# Swapping side chains on a minibinder for a PD-(D/E)XK nuclease domain

The target is a PD-(D/E)XK nuclease domain-containing protein from Erysipelotrichales.

Target sequence: KESGEGRFDIALVPRRITRECIILECKHSKSVGTLIQDSQIAADQIVQKGYREIFIRQGYPQVLGYGISFYRKQCYITKCKD

Starting minibinder, 87 residues: LEVILFMNVPYINAEVTVEAPDEYKEELEKIALEFLKKQGDAASDENLKEKKLKKELLKEIKKFIKKLKKLAKKSGKVKVTEKIEVN

Computed backbone of the complex, before any changes:
């Protein structure tokens, strides 16, 4: 049920191993002032916890990660570095 | 394409798997992002008490699954499997 050190929120995993995977991790902010930083923290969690490596070890050549933060009706998205 | 969703929200663990042709990847991406936004909107609403918040989050999860099943029926090539645990 869990992989690695935790659980990612959403993964889009193509059946063709030649296509890219996408991992989404979200964090709910406590204020608008932390929205950007929280998206960066979520993106860093994808990297730190090794979520992309799960699918790279299965043979997928590219796994994209996005950290997403929400506060009320606003959101911010940070893309993980390659 | 296999879409695996683990929704880790207060009091609710949800696992949704979508099997679809790769051509549906972008549409499924859009649906997933819209769901995450709506879930965040509900969780950020300061006017919702804990018990009512749980109901609203579950409602949004069910709407998300319904939208996926509607796509499955329309396409004939998309399969949705879900497991929802409420604590």
């Amino acid at each position: 049920k869990e992989s690695g050190e935790g659980r990612f929120d959403i993964a889009l995993v193509p059946r063709r191993i030649t296509r890219e995977c996408i991992i989404l991790e979200c964090k709910h902010s406590k204020s608008v002032g932390t929205l950007i930083q929280d998206s960066q923290i979520a993106a860093d969690q994808i990297v730190q916890k090794g979520y992309r490596e799960i699918f790279i070890r299965q043979g997928y050549p590219q796994v994209l990660g996005y950290g997403i933060s929400f506060y009320r009706k606003q959101c911010y998205i940070t893309k993980c570095k390659d | 394409l296999e879409v695996i969703l683990f929704m880790n929200v207060p009091y609710i663990n949800a696992e949704v798997t979508v099997e679809a042709p790769d051509e549906y990847k972008e549409e499924l991406e859009k649906i997933a992002l819209e769901f995450l936004k709506k879930q965040g909107d509900a969780a950020s609403d300061e006017n919702l008490k804990e018990k009512k918040l749980k109901k609203e989050l579950l409602k949004e999860i069910k709407k998300f699954i319904k939208k996926l099943k509607k796509l499955a029926k329309k396409s004939g090539k998309v399969k949705v499997t879900e497991k929802i645990e409420v604590n």

Every structure and binding change here is computed by a structure prediction model, not measured.

## Leu28Ala

Leu28 sits in the binder's first helix. The starting design cannot be placed reliably on the target, so its contacts are unknown. What is the verdict on Leu28Ala: a help, a hindrance, or neither?

Result: A help, by prediction. The binder now settles into a defined position, with Ala28 grazing target Leu12. Leucine may simply be too bulky here. This mutant becomes the parent, the best design so far, on which further swaps are made.

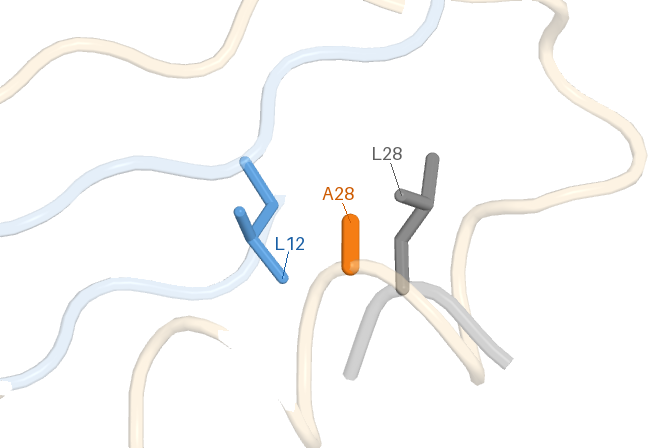
Leu28Ala beside target Leu12, with the old side chain in gray, the new one in orange and the target residue in blue. Here and below, any dashes link polar atoms that lie close in one sampled model; the discussion ignores those that don't recur across predictions.

## Val3Ala + Phe6Val + Pro10Leu

In the binder's first strand, Val3 rests on target Leu12, and Phe6 shares a backbone hydrogen bond with target Asp9. Pro10, in a loop, has no consistent partner. Do these swaps hurt binding?

Result: Yes, predicted binding falls sharply, and the binder loses its defined position. Smaller side chains may leave the strand poorly supported, but no single swap can be blamed.

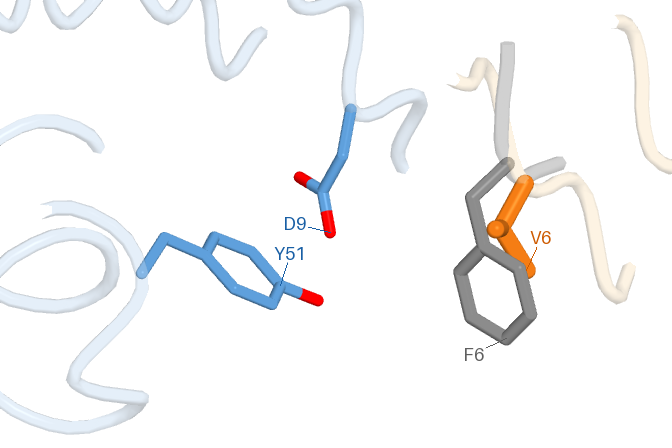
Phe6Val overlaid on the parent's pose, with target Asp9 and Tyr51.

## Asp22Lys + Leu36Ala + Gln39Gly

Binder loop residue Asp22 lies against target Pro14 and Arg15 and hydrogen-bonds to the target backbone at Arg15 and Arg16. In the first helix, Leu36 nestles among target Ile10, Leu24, Cys26 and Phe70, while Gln39 brushes target His28. Is this trio worth trying?

Result: Probably not; binding is predicted to plunge. No reliable complex emerges. Stripping side chains from the helix and reversing the loop's charge could both contribute.

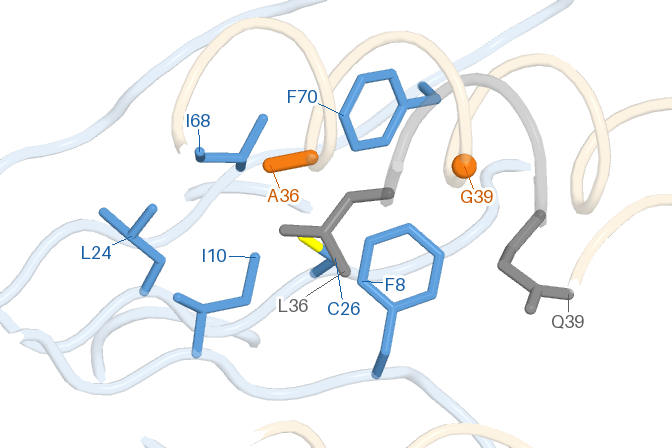
Leu36Ala + Gln39Gly, with target Phe8, Ile10, Leu24, Cys26, Ile68 and Phe70.

## Phe6Pro

Binder Phe6 pairs with target Asp9, backbone to backbone, where two strands meet. How would you describe the impact of a proline here?

Result: Strongly negative, the model predicts, with no dependable placement of the binder. Proline lacks the amide hydrogen used in strand pairing and restricts the backbone, so it probably disrupts the join.

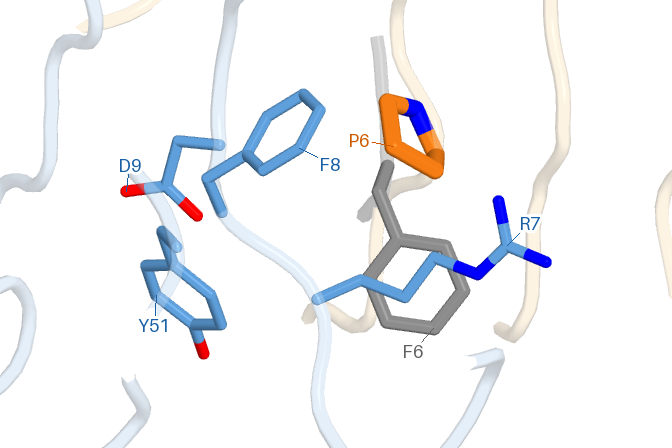
Phe6Pro, with target Arg7, Phe8, Asp9 and Tyr51.

## Gln39Val

Gln39, in the binder's first helix, makes only glancing contact with target His28. Is Gln39Val a help, a hindrance, or neither?

Result: A major hindrance in the prediction, which no longer yields a trustworthy complex. So light a contact hardly explains the loss. Valine lacks glutamine's reach and polar tip and is less comfortable in a helix, any of which might matter.

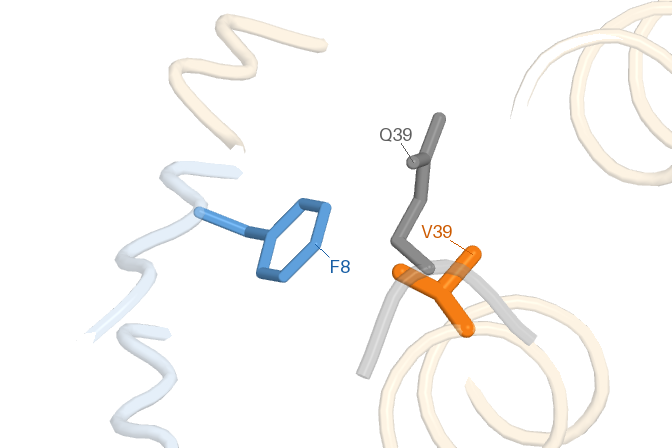
Gln39Val, with target Phe8.

## Phe35Ile

On the same helix, Phe35 only just reaches target Ile10. Does Phe35Ile hurt binding?

Result: Yes, modelled binding suffers badly, and the binder's position becomes uncertain. The target contacts offer little explanation. Perhaps the aromatic ring supports the binder's own fold in a way isoleucine cannot.

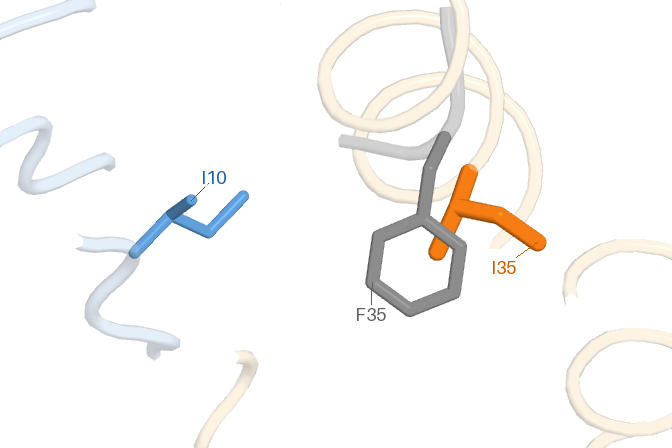
Phe35Ile, with target Ile10.

## Val9Ser

Val9 lies in the loop after the binder's first strand and has no lasting contact with the target. Is a serine worth a try?

Result: Probably, yes. A large gain in binding is predicted. Ser9 has no lasting contact either, although binder Leu1 now meets target Pro14. The benefit looks indirect: a small polar residue may suit the loop and let the strand sit better. This mutant, carrying Leu28Ala + Val9Ser, is the new parent.

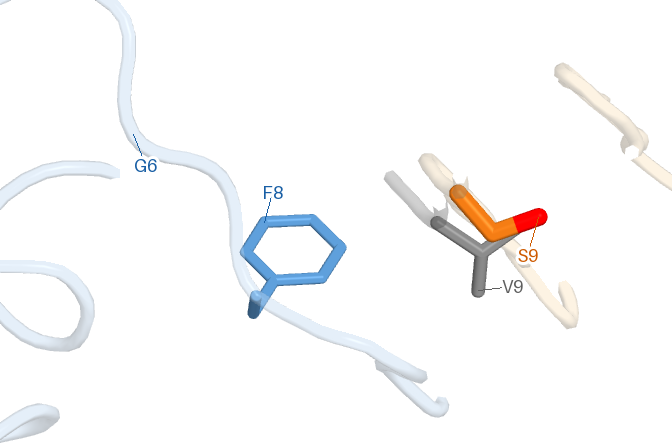
Val9Ser, with target Gly6 and Phe8.

## Leu5Ile

Leu5, in the binder's first strand, leans on target Ile10. What impact would you expect from its isomer, isoleucine?

Result: Very negative, according to the model. Ile5 still meets target Ile10, but binder Val3 loses its hold on target Leu12. Moving the side chain's branch closer to the backbone may disturb the fit along the strand.

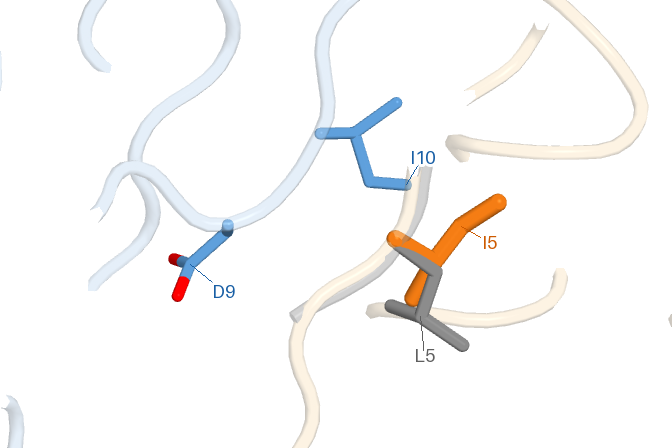
Leu5Ile, with target Asp9 and Ile10.

## Gln39Gly

In the current parent, helix residue Gln39 forms a hydrogen bond with target His28. What is your verdict on Gln39Gly alone: help, hindrance, or neither?

Result: A large predicted hindrance. The hydrogen bond disappears, and Gly39 merely skims target Phe8. Contacts also reshuffle: target Phe8 trades binder Ile4 and Phe6 for Met7, while binder Asn8 gains a backbone bond to target Arg7. The lost polar contact and glycine's tendency to loosen helices are both plausible causes.

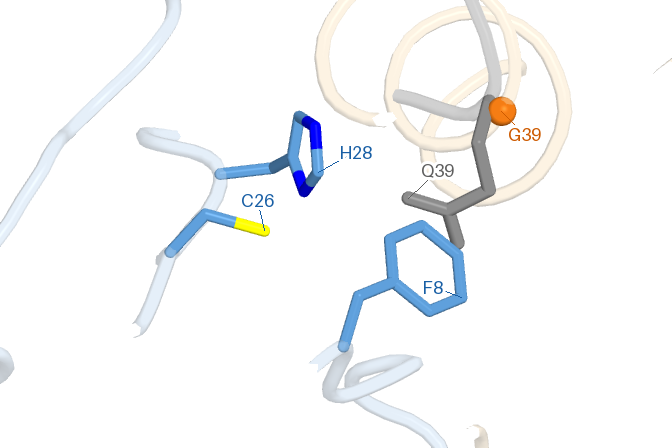
Gln39Gly, with target Phe8, Cys26 and His28.

## Asp22Asn + Ala32Leu + Asp41Asn

Binder Asp22 holds the target loop from Pro14 to Arg16. In the first helix, Ala32 sits against target Ile10, and Asp41 grazes target Arg72. Does this combination hurt binding?

Result: Yes, a steep drop is predicted, and the binder finds no reliable position. Leucine could overcrowd the space around target Ile10, though its effect cannot be separated from the removal of two negative charges.

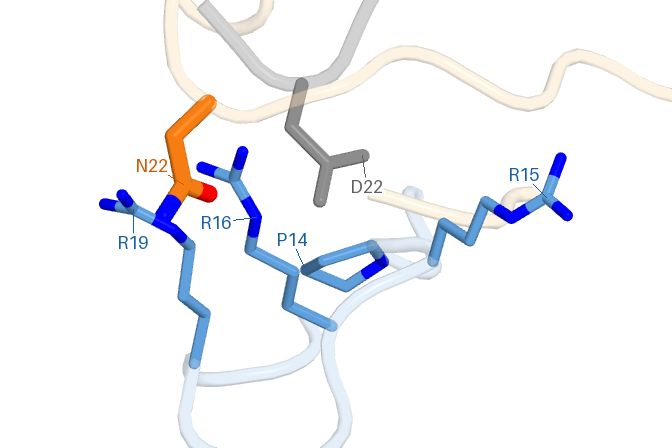
Asp22Asn overlaid on the parent's pose, with target Pro14, Arg15, Arg16 and Arg19.

## Glu23Asp + Leu36Ala + Gln39Val

Binder loop residue Glu23 has no regular target partner. Leu36 covers the hydrophobic patch of target Ile10, Leu24, Cys26 and Phe70, and Gln39 bonds to target His28. Are these swaps worth it?

Result: Probably not; predicted binding falls a long way, leaving no credible complex. Gln39Val is damaging alone in an earlier parent, so it may suffice here. Alanine would also be expected to leave much of the patch uncovered.

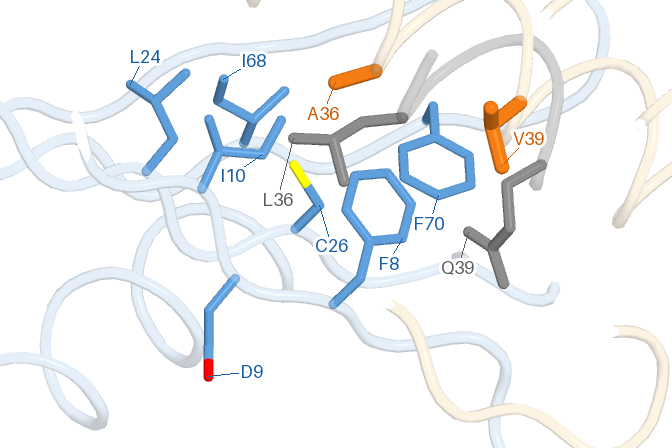
Leu36Ala + Gln39Val, with target Phe8, Asp9, Ile10, Leu24, Cys26, Ile68 and Phe70.

## Leu1Phe

At the start of the binder's first strand, Leu1 tucks against target Leu12, Val13 and Pro14. How would you describe the impact of Leu1Phe?

Result: Most likely very negative, as the model can no longer place the binder with confidence. Both residues are hydrophobic, so shape is the likelier issue: a broad, rigid ring may not fit where leucine does.

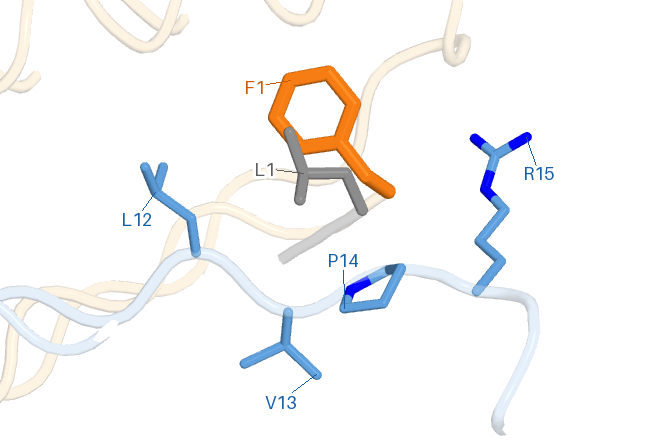
Leu1Phe, with target Leu12, Val13, Pro14 and Arg15.

## Glu2Lys + Asp22Asn + Leu36Lys

Binder Glu2 pairs through its backbone with target Val13. Asp22 grips the target's Pro14 to Arg16 loop, and Leu36 occupies the hydrophobic patch. Are these swaps a help, a hindrance, or neither?

Result: Neither, really; predicted binding is about the same, and the parent stays. Lys2 keeps the backbone bond. Asn22 gives up the loop contacts and only brushes target Arg19, while binder Leu1 and Lys25 let go of target Pro14.

Lys36, however, lies along target Ile10 and Cys26 and forms a salt bridge with target Asp9, and binder Glu29 and Leu33 gain contact with target Leu24. Lysine's long hydrocarbon stem may partly stand in for leucine, with the gains offsetting the losses.

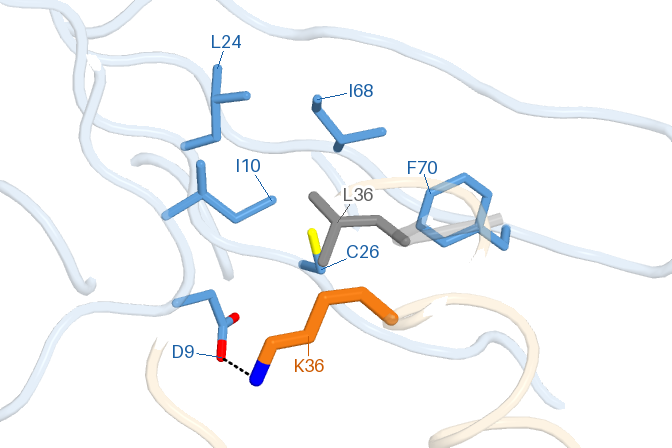
Leu36Lys, with target Asp9, Ile10, Leu24, Cys26, Ile68 and Phe70.

## Ala32Val

Ala32 points its methyl group from the binder's first helix onto target Ile10. Does Ala32Val hurt binding?

Result: Yes, predicted binding weakens. Val32 reaches both Ile10 and Leu12 on the target, but target Phe8 shifts from binder Ile4 and Phe6 to Leu5 and Met7. The extra bulk seems to nudge the interface into a less favorable arrangement.

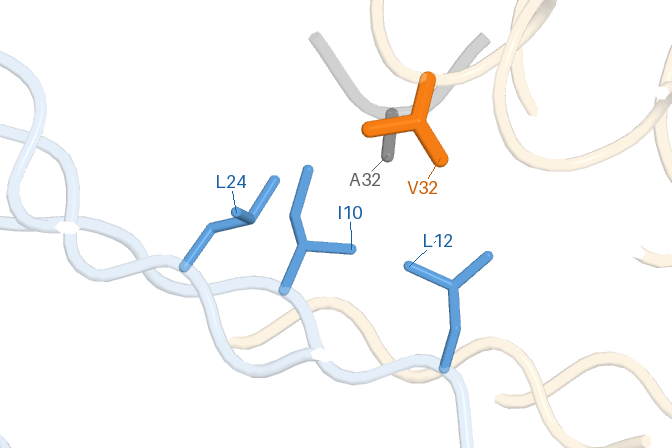
Ala32Val, with target Ile10, Leu12 and Leu24.

## Phe64Ser

Phe64 reaches from the binder's second helix to target Ile10. Is Phe64Ser worth making?

Result: Probably not; a large loss of binding is predicted. Ser64 makes no sustained target contact. Binder Glu15 also loses its salt bridge to target Arg7, and Leu1 and Lys25 part from target Pro14. Removing the ring probably leaves a cavity where the binder's core meets the interface.

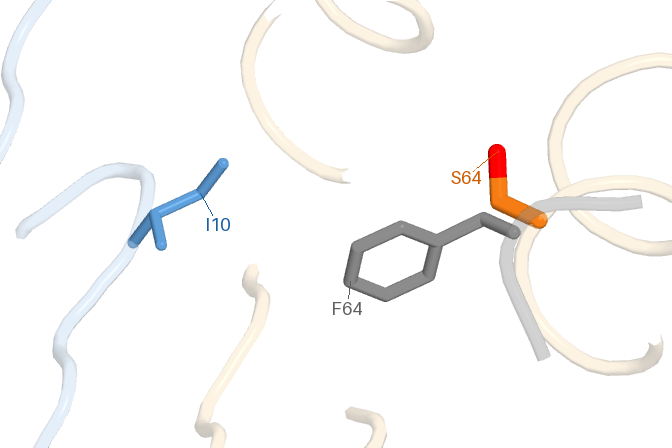
Phe64Ser, with target Ile10.

## Val3Trp + Ala32Trp + Leu33Arg

Binder strand residue Val3 contacts target Leu12. On the first helix, Ala32 meets target Ile10, and Leu33 skims target Leu24, Ile68 and Phe70. What impact do these swaps have?

Result: A severely negative one is predicted, with no settled binding position. Two tryptophans probably overfill the interface, and arginine brings a charge to a greasy surface, but their separate effects are unknown.

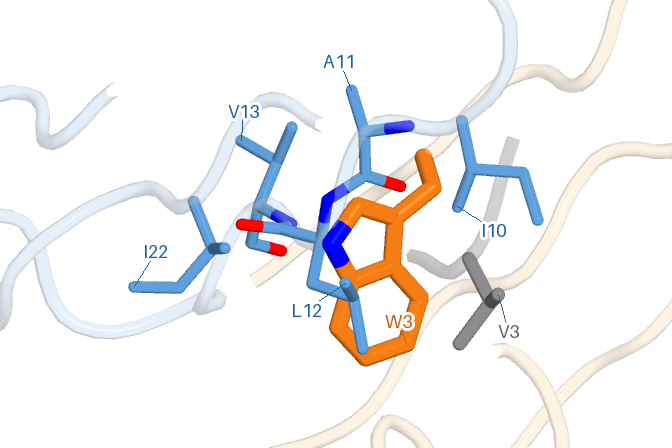
Val3Trp overlaid on the parent's pose, with target Ile10, Ala11, Leu12, Val13 and Ile22.

## Glu2Lys + Glu29Leu + Glu46Arg

Binder Glu2 shares a backbone bond with target Val13. Glu29, in the first helix, lies against target Leu12, and loop residue Glu46 has no stable target contact. Your verdict: help, hindrance, or neither?

Result: A help, the model predicts. Leu29 spans target Leu12, Ile22 and Leu24. Lys2 keeps its backbone bond, and Arg46 still has no partner. Binder Val3 and Lys25 lose touch with target Leu12 and Pro14, respectively.

Replacing a charge with leucine on a hydrophobic surface is an appealing explanation, though no mutant isolates it. All three swaps join the parent.

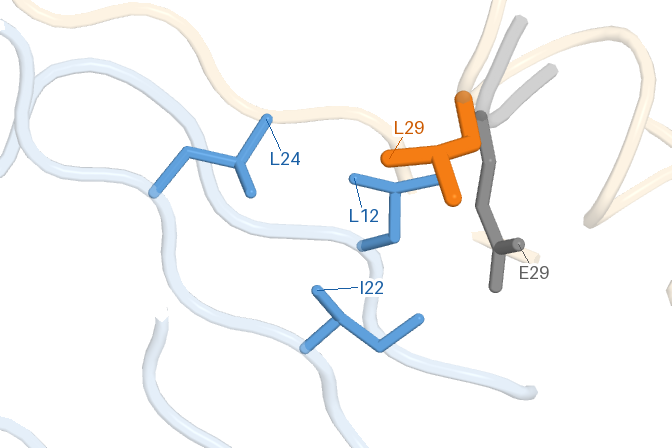
Glu29Leu, with target Leu12, Ile22 and Leu24.

## Ala28Val

Ala28, next to the new leucine in the binder's helix, is in faint contact with target Leu12. Does Ala28Val hurt binding?

Result: Yes, heavily, in the prediction. The binder shifts, and Val28 has no consistent target contact. Binder Leu1 loses target Val13, while Asp22 loses target Pro14 and its bond to the backbone of target Arg15. With both leucine and valine faring worse than alanine, this position appears to need a small residue.

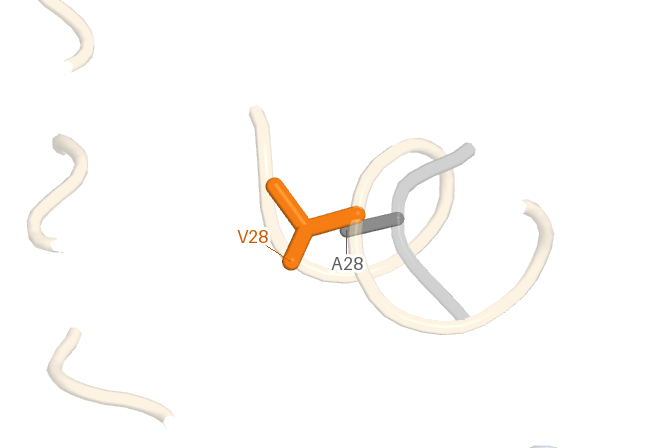
Ala28Val, with the parent overlaid on the new pose and no target residue near enough to draw.

## Leu36Val

Binder Leu36 still sits among target Ile10, Leu24, Cys26 and Phe70. Is valine worth trying?

Result: Probably not; binding is predicted to fall. Val36 keeps target Cys26 and Phe70 and picks up Phe8, but gives up Ile10 and Leu24. Binder Lys37 also loses target Phe70, and Phe64 loses target Ile10. Valine seems too short to cover the patch.

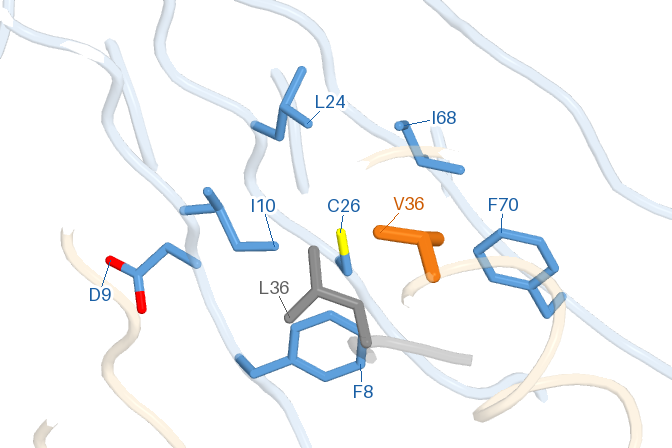
Leu36Val, with target Phe8, Asp9, Ile10, Leu24, Cys26, Ile68 and Phe70.

## Glu2Lys + Val9Ser + Leu28Ala + Glu29Leu + Glu46Arg

The top-ranked design carries these five swaps. Its predicted binding is far better than the starting design's, and its interface is modelled with confidence.

Final sequence: LKVILFMNSPYINAEVTVEAPDEYKEEALKIALEFLKKQGDAASDRNLKEKKLKKELLKEIKKFIKKLKKLAKKSGKVKVTEKIEVN

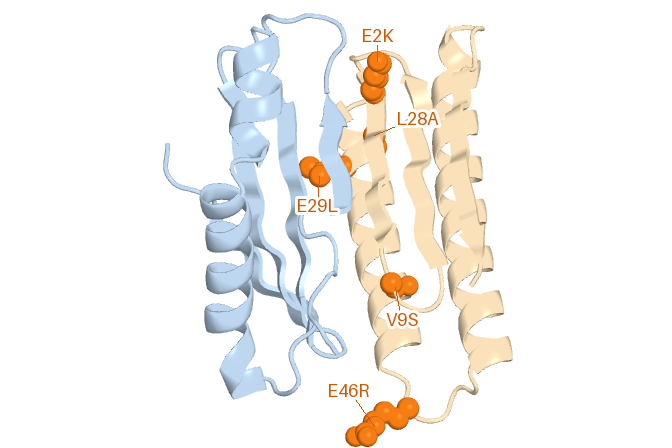
The final complex, with the target in pale blue, the binder in pale orange and the side chains that differ from the start as orange spheres.

## What this target wants from a binder

The predictions favor a binder strand paired with the target's own. Binder Lys2, Ile4 and Phe6 make backbone hydrogen bonds to target Val13, Ala11 and Asp9, respectively. Side-chain shape matters here too: leucine is preferred over phenylalanine at binder position 1 and over isoleucine at position 5.

They also favor a helix that covers the target's hydrophobic sheet. Binder Leu29 takes target Leu12, Ile22 and Leu24, while binder Leu36 takes target Ile10, Leu24, Cys26 and Phe70. Position 36 seems to need reach, since valine falls short and lysine is tolerated in one combination. Binder positions 28 and 32 do best as alanine, and Phe64 adds a large hydrophobic contact with target Ile10.

Polar contacts line the rim. Binder Glu19 forms a salt bridge with target Arg15, and binder Asp22, Lys25 and Lys37 hydrogen-bond to the backbone of target loops. The model also prefers glutamine at binder position 39 and serine at loop position 9.

On the binder, the predictions argue against proline in the paired strand, extra bulk at 28 or 32, short side chains at 36, 39 or 64, and trading the ring of Phe35 for isoleucine. A residue with little target contact is not necessarily free to change.